Student: A phenylalanine on one of the target's strands meets both a strand and the helix of this 83-residue minibinder. The target is a WYL domain-containing protein from Eubacteriales.

Target sequence: LRKNLLTIQRAIDGGVQISFTFNGYDKYKKLVPNHNKKDTVSPYYIVASGGRYYLLACEELVFSEKTFRNMSIWRIDLMSEIEIPGRDEKHNINGIPSVSKWKVDNLPQSWSEDFQLSHLNMSFDNPVKIKLRIKSPKEKDNPSKPLRADYTFMYDWFGDTFKYIRTEESEPYDDIVEVKCSPYAMANWALQYSDRVEIIEPESVRNMVIEKAMSLNKKYIEK

Starting binder: MELLRIHFFKTNINGEDYKITLKLYNDPDDDNGRKLFIYVYDEDGDLIFEADLLADPNSDLGTDSLPPELADIVEDMREYFNN

The two are predicted to dock like this:
Amino acid sequence: LRKNLLTIQRAIDGGVQISFTFNGYDKYKKLVPNHNKKDTVSPYYIVASGGRYYLLACEELVFSEKTFRNMSIWRIDLMSEIEIPGRDEKHNINGIPSVSKWKVDNLPQSWSEDFQLSHLNMSFDNPVKIKLRIKSPKEKDNPSKPLRADYTFMYDWFGDTFKYIRTEESEPYDDIVEVKCSPYAMANWALQYSDRVEIIEPESVRNMVIEKAMSLNKKYIEK
Amino acid sequence: MELLRIHFFKTNINGEDYKITLKLYNDPDDDNGRKLFIYVYDEDGDLIFEADLLADPNSDLGTDSLPPELADIVEDMREYFNN
Repeated sequence: LRKNLLTIQRAIDGGVQISFTFNGYDKYKKLVPNHNKKDTVSPYYIVASGGRYYLLACEELVFSEKTFRNMSIWRIDLMSEIEIPGRDEKHNINGIPSVSKWKVDNLPQSWSEDFQLSHLNMSFDNPVKIKLRIKSPKEKDNPSKPLRADYTFMYDWFGDTFKYIRTEESEPYDDIVEVKCSPYAMANWALQYSDRVEIIEPESVRNMVIEKAMSLNKKYIEK
Repeated sequence: MELLRIHFFKTNINGEDYKITLKLYNDPDDDNGRKLFIYVYDEDGDLIFEADLLADPNSDLGTDSLPPELADIVEDMREYFNN
């Protein structure tokens, strides 16, 4: 992994492309190529998240005769045989020039904490506004009176970026809160916090959680 | 599931901007071992199409609801990432 990071950083610093084999792990913990050809990308940012390193890059691809210069994100620990194509130290050639950042669709021009918080666990699907219901705890001796919900977990995951919208006017007096975040990340996160959190909107994200709940029911209860 | 790589695409068709996101996951519980989800968004940011491109290469993805040029792009992506 360290050698991968050093080679990639050198290419980023030099503004040049890299080529590599992209892999997955098999059941024997061996790297196995995803396909039989190397990928070539213009590298821009190395990002650490959740104990892993990711590369934000551009891979130029053609689909239906259209050329796409779009951002792609790669786990660096799954790369092998990383090279800088066209490098020639004898002739002072650093490699093949990378695509300029401004030409790359969807690439952030700088990496920010706010950008990372809206892409939980490196889930880079387009962030959308998601409304959450936060369960209001009840006083033990008066269950119809709401207590103040503890938002520590919300600050742990979203910092200051979540927005309180309202508290519902009828029992159980839950809070409605909004975040802007990737749908896939939020569906998994909401399952983790299902004792306190319900996704309300959008329906597509709510349905992702419903499908996971049905899958869990099938696995643990029905068979 | 564990996210392995993502691609983001943007294209303009008949004056309307579309965004496409591909996400490759390692899923040890899936029969194929991997899932490649495609998400297509219209100009307003609404999701108009989604599928797993690796589920069954012979299946009908249901791209008839998309503009023809966009449907062709989605089918070419399925072919590319299955090879």

Tutor: That is target Phe63, touched by binder Phe9, Asp76, Met77 and Tyr80. Nearby, the binder's first strand pairs its backbone with target Met71 and Ile73. All structures and binding changes here are computed, not measured.

Student: Does Phe8Arg/Asp76Gln give better affinity than the starting design has?

Tutor: No, poorer predicted affinity. Binder Phe8 lies against target Met71, Ile73 and Phe124 and makes a backbone hydrogen bond to Met71. Arginine loses that bond and most of the packing, perhaps because its charge suits this greasy patch badly. On the helix, Gln76 keeps the hydrogen bonds to target Ser64. The start remains the current lead.

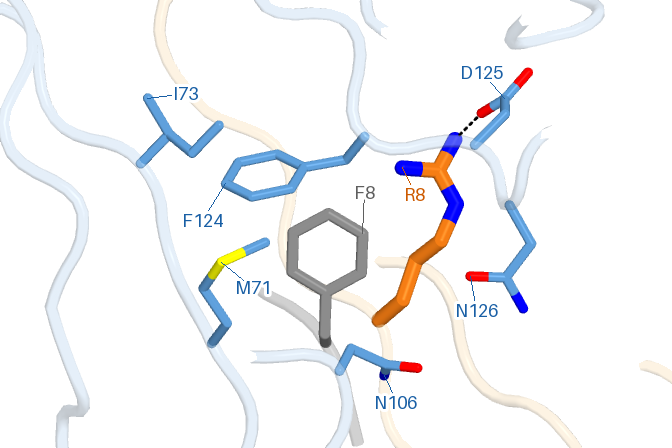
Phe8Arg, with the old side chain gray, the new one orange, and target residues including Met71, Ile73 and Phe124 blue. Here and below, any dashes link polar atoms that lie close in one sampled model; only those that persist from model to model count as bonds in the text.

Student: Pick the word for binding with Tyr25Met/Asp76Tyr/Phe81Leu: stronger or weaker?

Tutor: Much weaker, as modelled. In the current lead, Tyr25 on the second strand rests against target Tyr184, Asp76 bonds to target Ser64, and Phe81 grazes target Leu61 and Phe63. The variant cannot be placed reliably, so there are no new contacts to interpret.

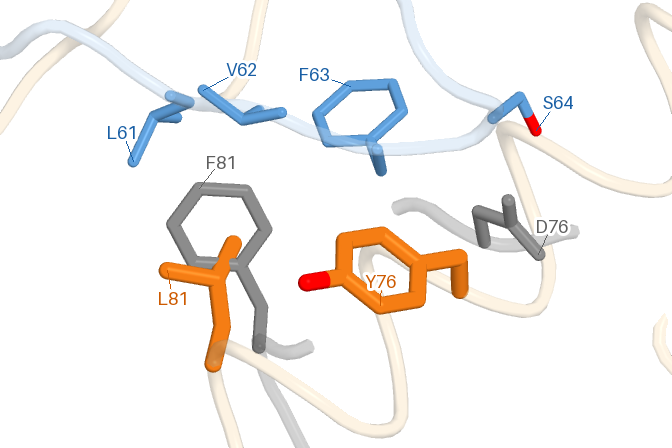
Asp76Tyr and Phe81Leu beside target Leu61, Phe63 and Ser64.

Student: Suppose someone swaps in Lys23Arg/Ile73Leu. Is that an upgrade?

Tutor: No, the prediction is more of a wash. Arg23 keeps the second strand's salt bridge to target Asp125 and reaches target Ser123 and Tyr184, while binder Leu73 adds contact with target Phe63. Lost hydrogen bonds to target Ser64 and Lys66 may offset those gains.

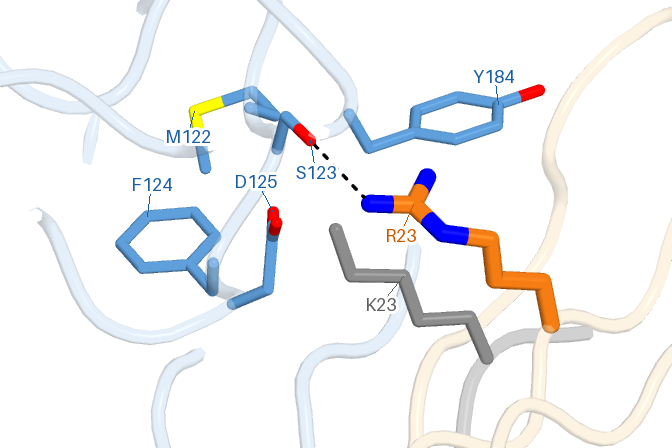
Lys23Arg near target Ser123, Asp125 and Tyr184.

Student: So if I introduce Leu4Met/Phe81Arg, does binding go down?

Tutor: No, it is predicted to hold steady. Met4 retains leucine's contact with target Leu78 and extends the strand pairing to target Arg75. Arg81 has no lasting target contact, but the phenylalanine had little to lose.

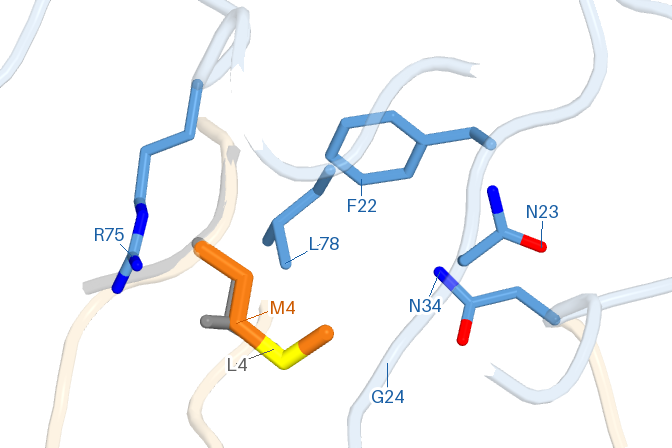
Leu4Met with target Phe22, Arg75 and Leu78.

Student: Tell me if Leu4Glu/Arg5Val/Phe9Tyr compromises binding.

Tutor: No, modelled binding is intact, at about the same level. Glu4 gains target Phe22 and the backbone bond to Arg75. Val5 gives up a salt bridge with target Asp39 but still meets Phe22 and Trp74, and Tyr9 loses target Leu61. Nothing is carried forward yet.

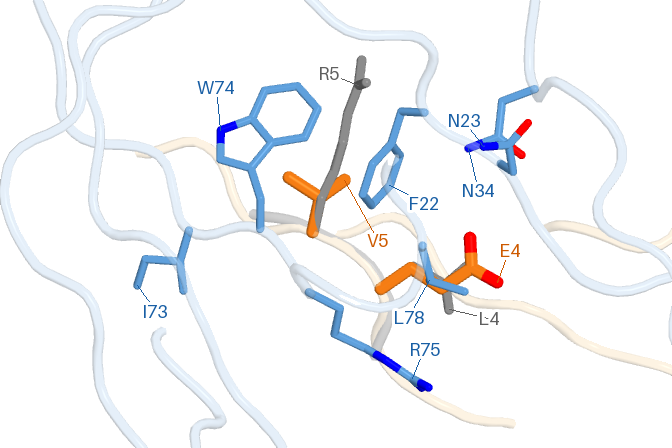
Leu4Glu and Arg5Val near target Phe22, Trp74 and Arg75.

Student: Would you expect Leu4Met/Asn26Gln/Asn83Ser to help the binder engage?

Tutor: Yes, it is expected to help, and it becomes the current lead. Flexible, nonpolar Met4 reaches target Phe22 as well as Leu78, with a backbone bond to Arg75. Gln26 now brushes target Gly24 and Tyr25, and terminal Ser83, like the asparagine, only skims target His35. Met4 also appeared in a neutral step, so it cannot take sole credit.

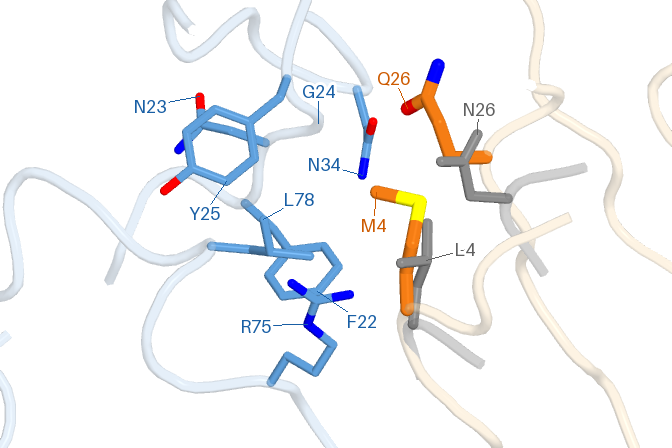
Leu4Met and Asn26Gln with target Phe22, Gly24, Tyr25 and Leu78.

Student: Does Ile6Val/Phe9Asn/Tyr80Gln improve on that lead's affinity?

Tutor: No, computed affinity is far poorer. Binder Phe9 spans target Leu61, Phe63, Phe68 and Asn70, whereas Asn9 keeps only Phe68. Gln80 also loses target Leu61, while Val6 preserves the strand pairing. Replacing two rings with polar amides probably leaves this hydrophobic face poorly covered.

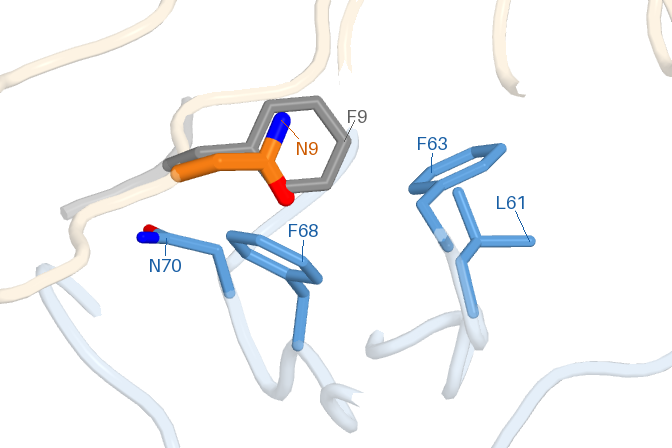
Phe9Asn facing target Leu61, Phe63, Phe68 and Asn70.

Student: Stronger or weaker with Ile6Leu/Thr11Asp/Gln26Ile?

Tutor: Weaker, by prediction. Leu6 adds packing against target Ile73 and Phe124, and Ile26 hardly meets the target. Asp11 turns a hydrogen bond with target Lys66 into a salt bridge, but loses target Phe68, and binder Asn12 loses its backbone bond to that lysine. The strand's end may be less well seated.

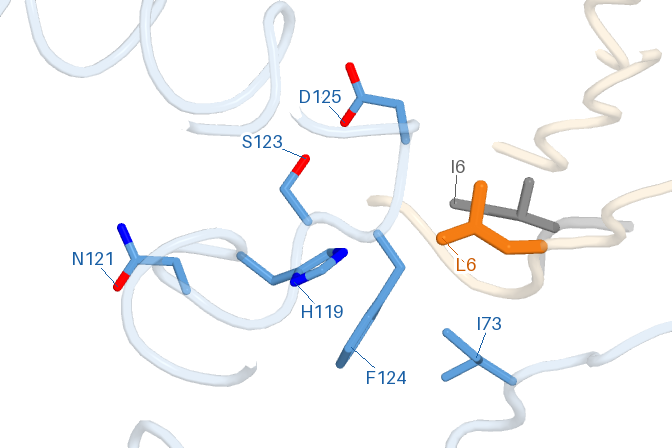
Ile6Leu near target Ile73 and Phe124.

Student: Would Glu2Asp/Glu50Phe be an upgrade?

Tutor: No, predicted binding is about equal. The shorter Asp2 loses glutamate's salt bridges with target Arg52 and Arg75. Phe50, on the fourth strand, finds new nonpolar contacts at target Val128, Pro183 and Val205. The effects may cancel, and neither swap is kept.

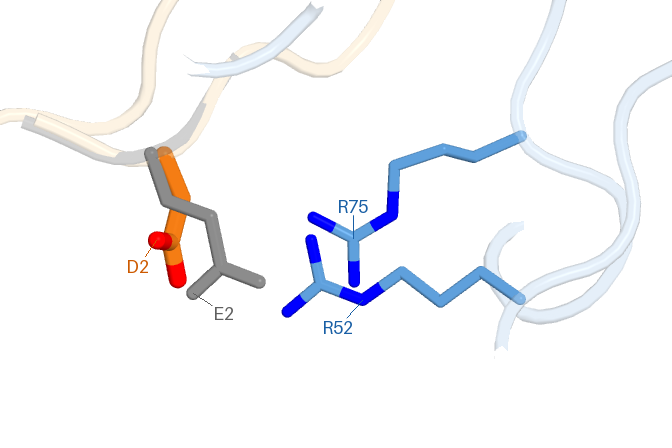
Glu2Asp beside target Arg52 and Arg75, with the old binder laid onto the new pose.

Student: If I introduce Arg5Val/Phe9Leu/Asn32Tyr, does binding drop?

Tutor: No, modelled binding goes up, making this the current lead. Val5, a good strand former, stays against target Phe22 and Trp74 without the Asp39 salt bridge. In a binder loop, Tyr32 gains target Val32, and neighbouring Asp31 gains target Asp26. Leu9 loses target Leu61 and Phe63, so the other swaps may be compensating for it.

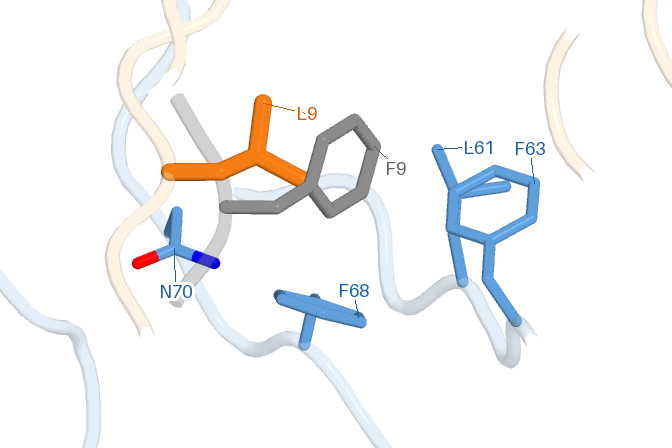
Phe9Leu with target Leu61, Phe63, Phe68 and Asn70.

Student: Tell me whether Leu9Phe/Glu79Lys compromises binding.

Tutor: It doesn't; it strengthens predicted binding, and both swaps join the current lead. The restored ring again reaches target Leu61 and Phe63, and binder His7 gains a hydrogen bond to target Glu59. Helix position 79 has no persistent target contact either way, so Phe9 is the likelier cause, though this step doesn't isolate it.

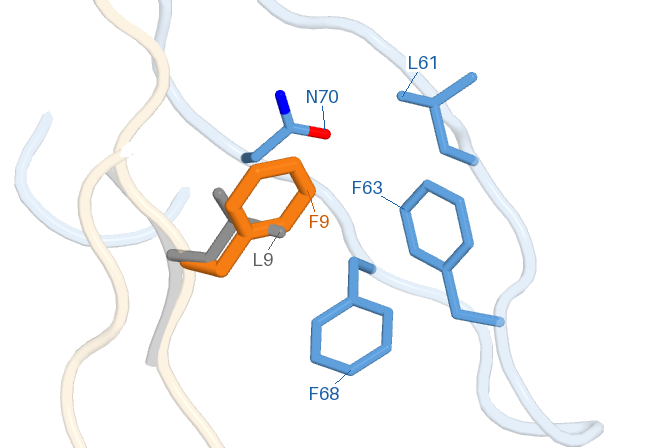
Leu9Phe against target Leu61, Phe63, Phe68 and Asn70.

Student: Should Met4Phe/Val5Ile/Ile6Leu help engagement?

Tutor: No, it is expected to hinder it badly. All three strand positions keep their partners, with Phe4 adding packing on target Arg75 and Leu6 on target Ile73. However, the binder loop shifts, losing target Val32 and a hydrogen bond to target Lys27. Extra bulk may alter the fit, but the contacts don't explain so large a loss.

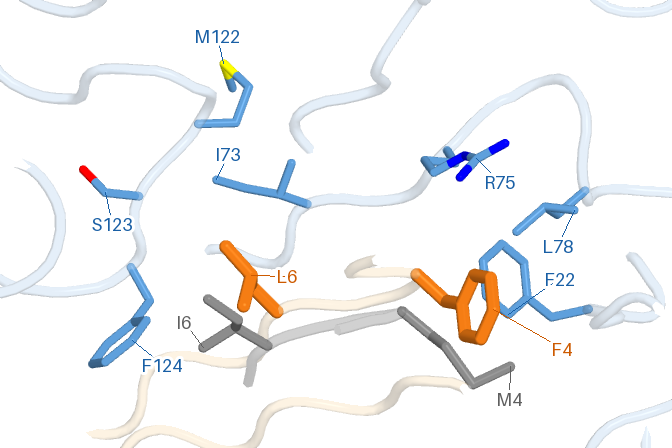
Met4Phe and Ile6Leu near target Phe22, Ile73, Arg75 and Phe124.

Student: Does Asp76Leu/Met77Val give better affinity?

Tutor: No, far poorer in the model. Both helix positions still touch target Phe63, but leucine's side chain cannot make aspartate's hydrogen bond to the target Ser64 backbone. Hydrogen bonds from the first strand to target Glu59 and Lys66 also vanish, suggesting that the disturbance spreads.

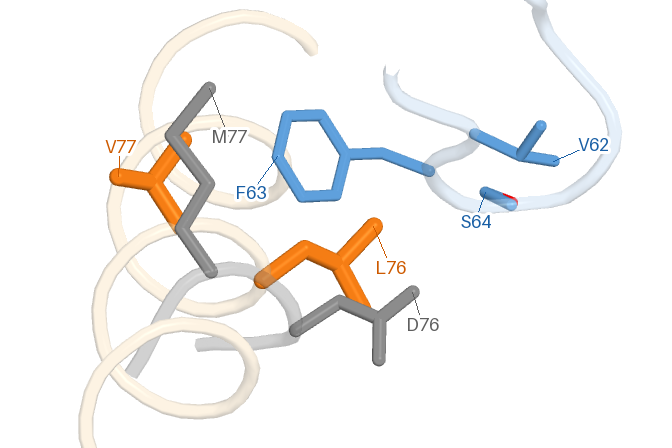
Asp76Leu and Met77Val beside target Val62, Phe63 and Ser64.

Student: Which word fits Phe9Ala/Met77Tyr/Tyr80Thr, stronger or weaker?

Tutor: Weaker, by a wide predicted margin. All three original side chains surround target Phe63. No dependable bound structure emerges, so I can only infer that shrinking two and enlarging the third disrupts that cluster.

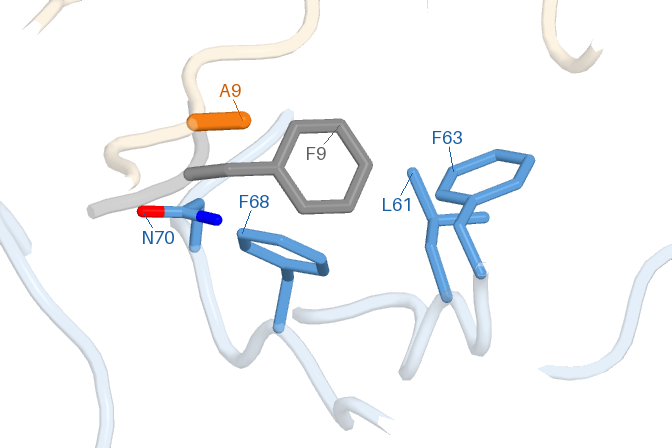
Phe9Ala with target Leu61, Phe63, Phe68 and Asn70.

Student: Suppose Glu2Gln/His7Tyr/Phe8Glu goes in. An upgrade?

Tutor: No, a large computed downgrade. Neutral Gln2 trades the salt bridges for a hydrogen bond to target Arg75, and Tyr7 loses histidine's bond to target Glu59. Glu8 keeps its backbone pairing but loses target Ile73 and Phe124, again suggesting that this patch disfavors charge.

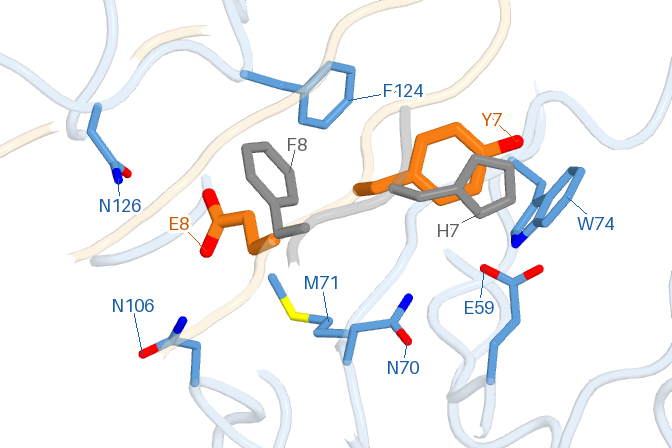
Phe8Glu and His7Tyr near target Glu59, Met71, Trp74 and Phe124.

Student: And with Lys10Arg/Glu69Arg/Asp76Tyr, does binding go down?

Tutor: Yes, predicted binding drops sharply. Arg10 gains a salt bridge with target Asp105, but reversing the charge at helix position 69 removes one with target Lys66. Tyr76 also loses the bond to target Ser64. The helix's losses plausibly outweigh the strand's gain.

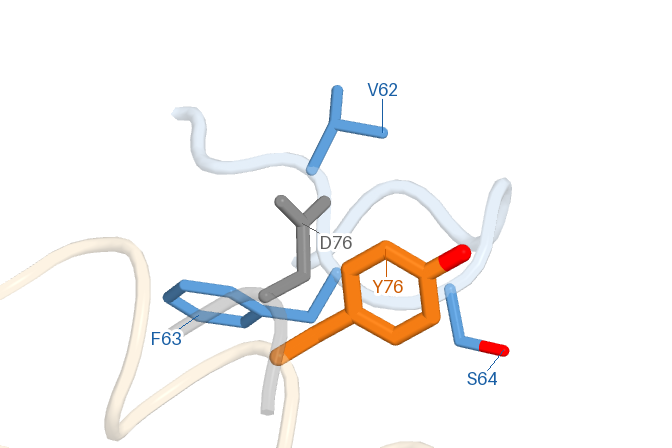
Asp76Tyr beside target Val62, Phe63 and Ser64.

Student: Which design comes out best overall?

Tutor: The lead from the Leu9Phe/Glu79Lys step, predicted to bind far better than the start. Its net swaps are Leu4Met/Arg5Val/Asn26Gln/Asn32Tyr/Glu79Lys/Asn83Ser.

Final binder: MELMVIHFFKTNINGEDYKITLKLYQDPDDDYGRKLFIYVYDEDGDLIFEADLLADPNSDLGTDSLPPELADIVEDMRKYFNS

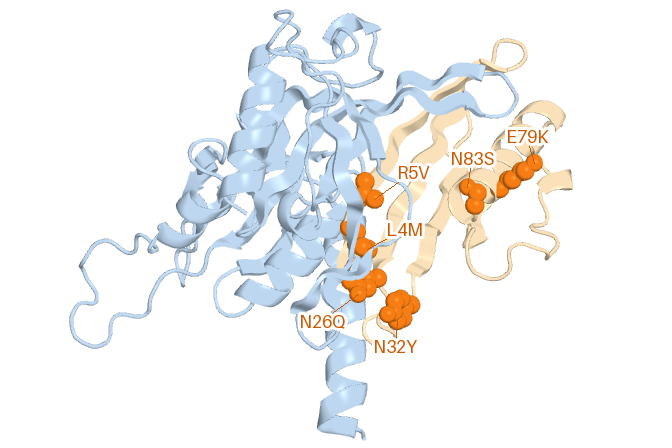
The final complex, with the target pale blue, the binder pale orange and side chains that differ from the start as orange spheres.

Student: So what does this target want from a binder?

Tutor: The predictions favor a strand paired with target Met71, Ile73 and Arg75, carrying moderately sized nonpolar side chains at binder positions 4 to 6 and phenylalanines at 8 and 9. Binder Met77 and Tyr80 help Phe9 enclose target Phe63. Around that core, they favor acidic binder residues: Glu2 for target Arg52 and Arg75, Glu69 for target Lys66, and Asp76 for target Ser64. A ring at binder loop position 32 may add support.

On the binder, they argue against charge at 8, small side chains at 9 or 80, extra bulk across 4 to 6, and replacing Ile6, Asp76 or Met77. Those swaps always come with others, so each warning is an inference.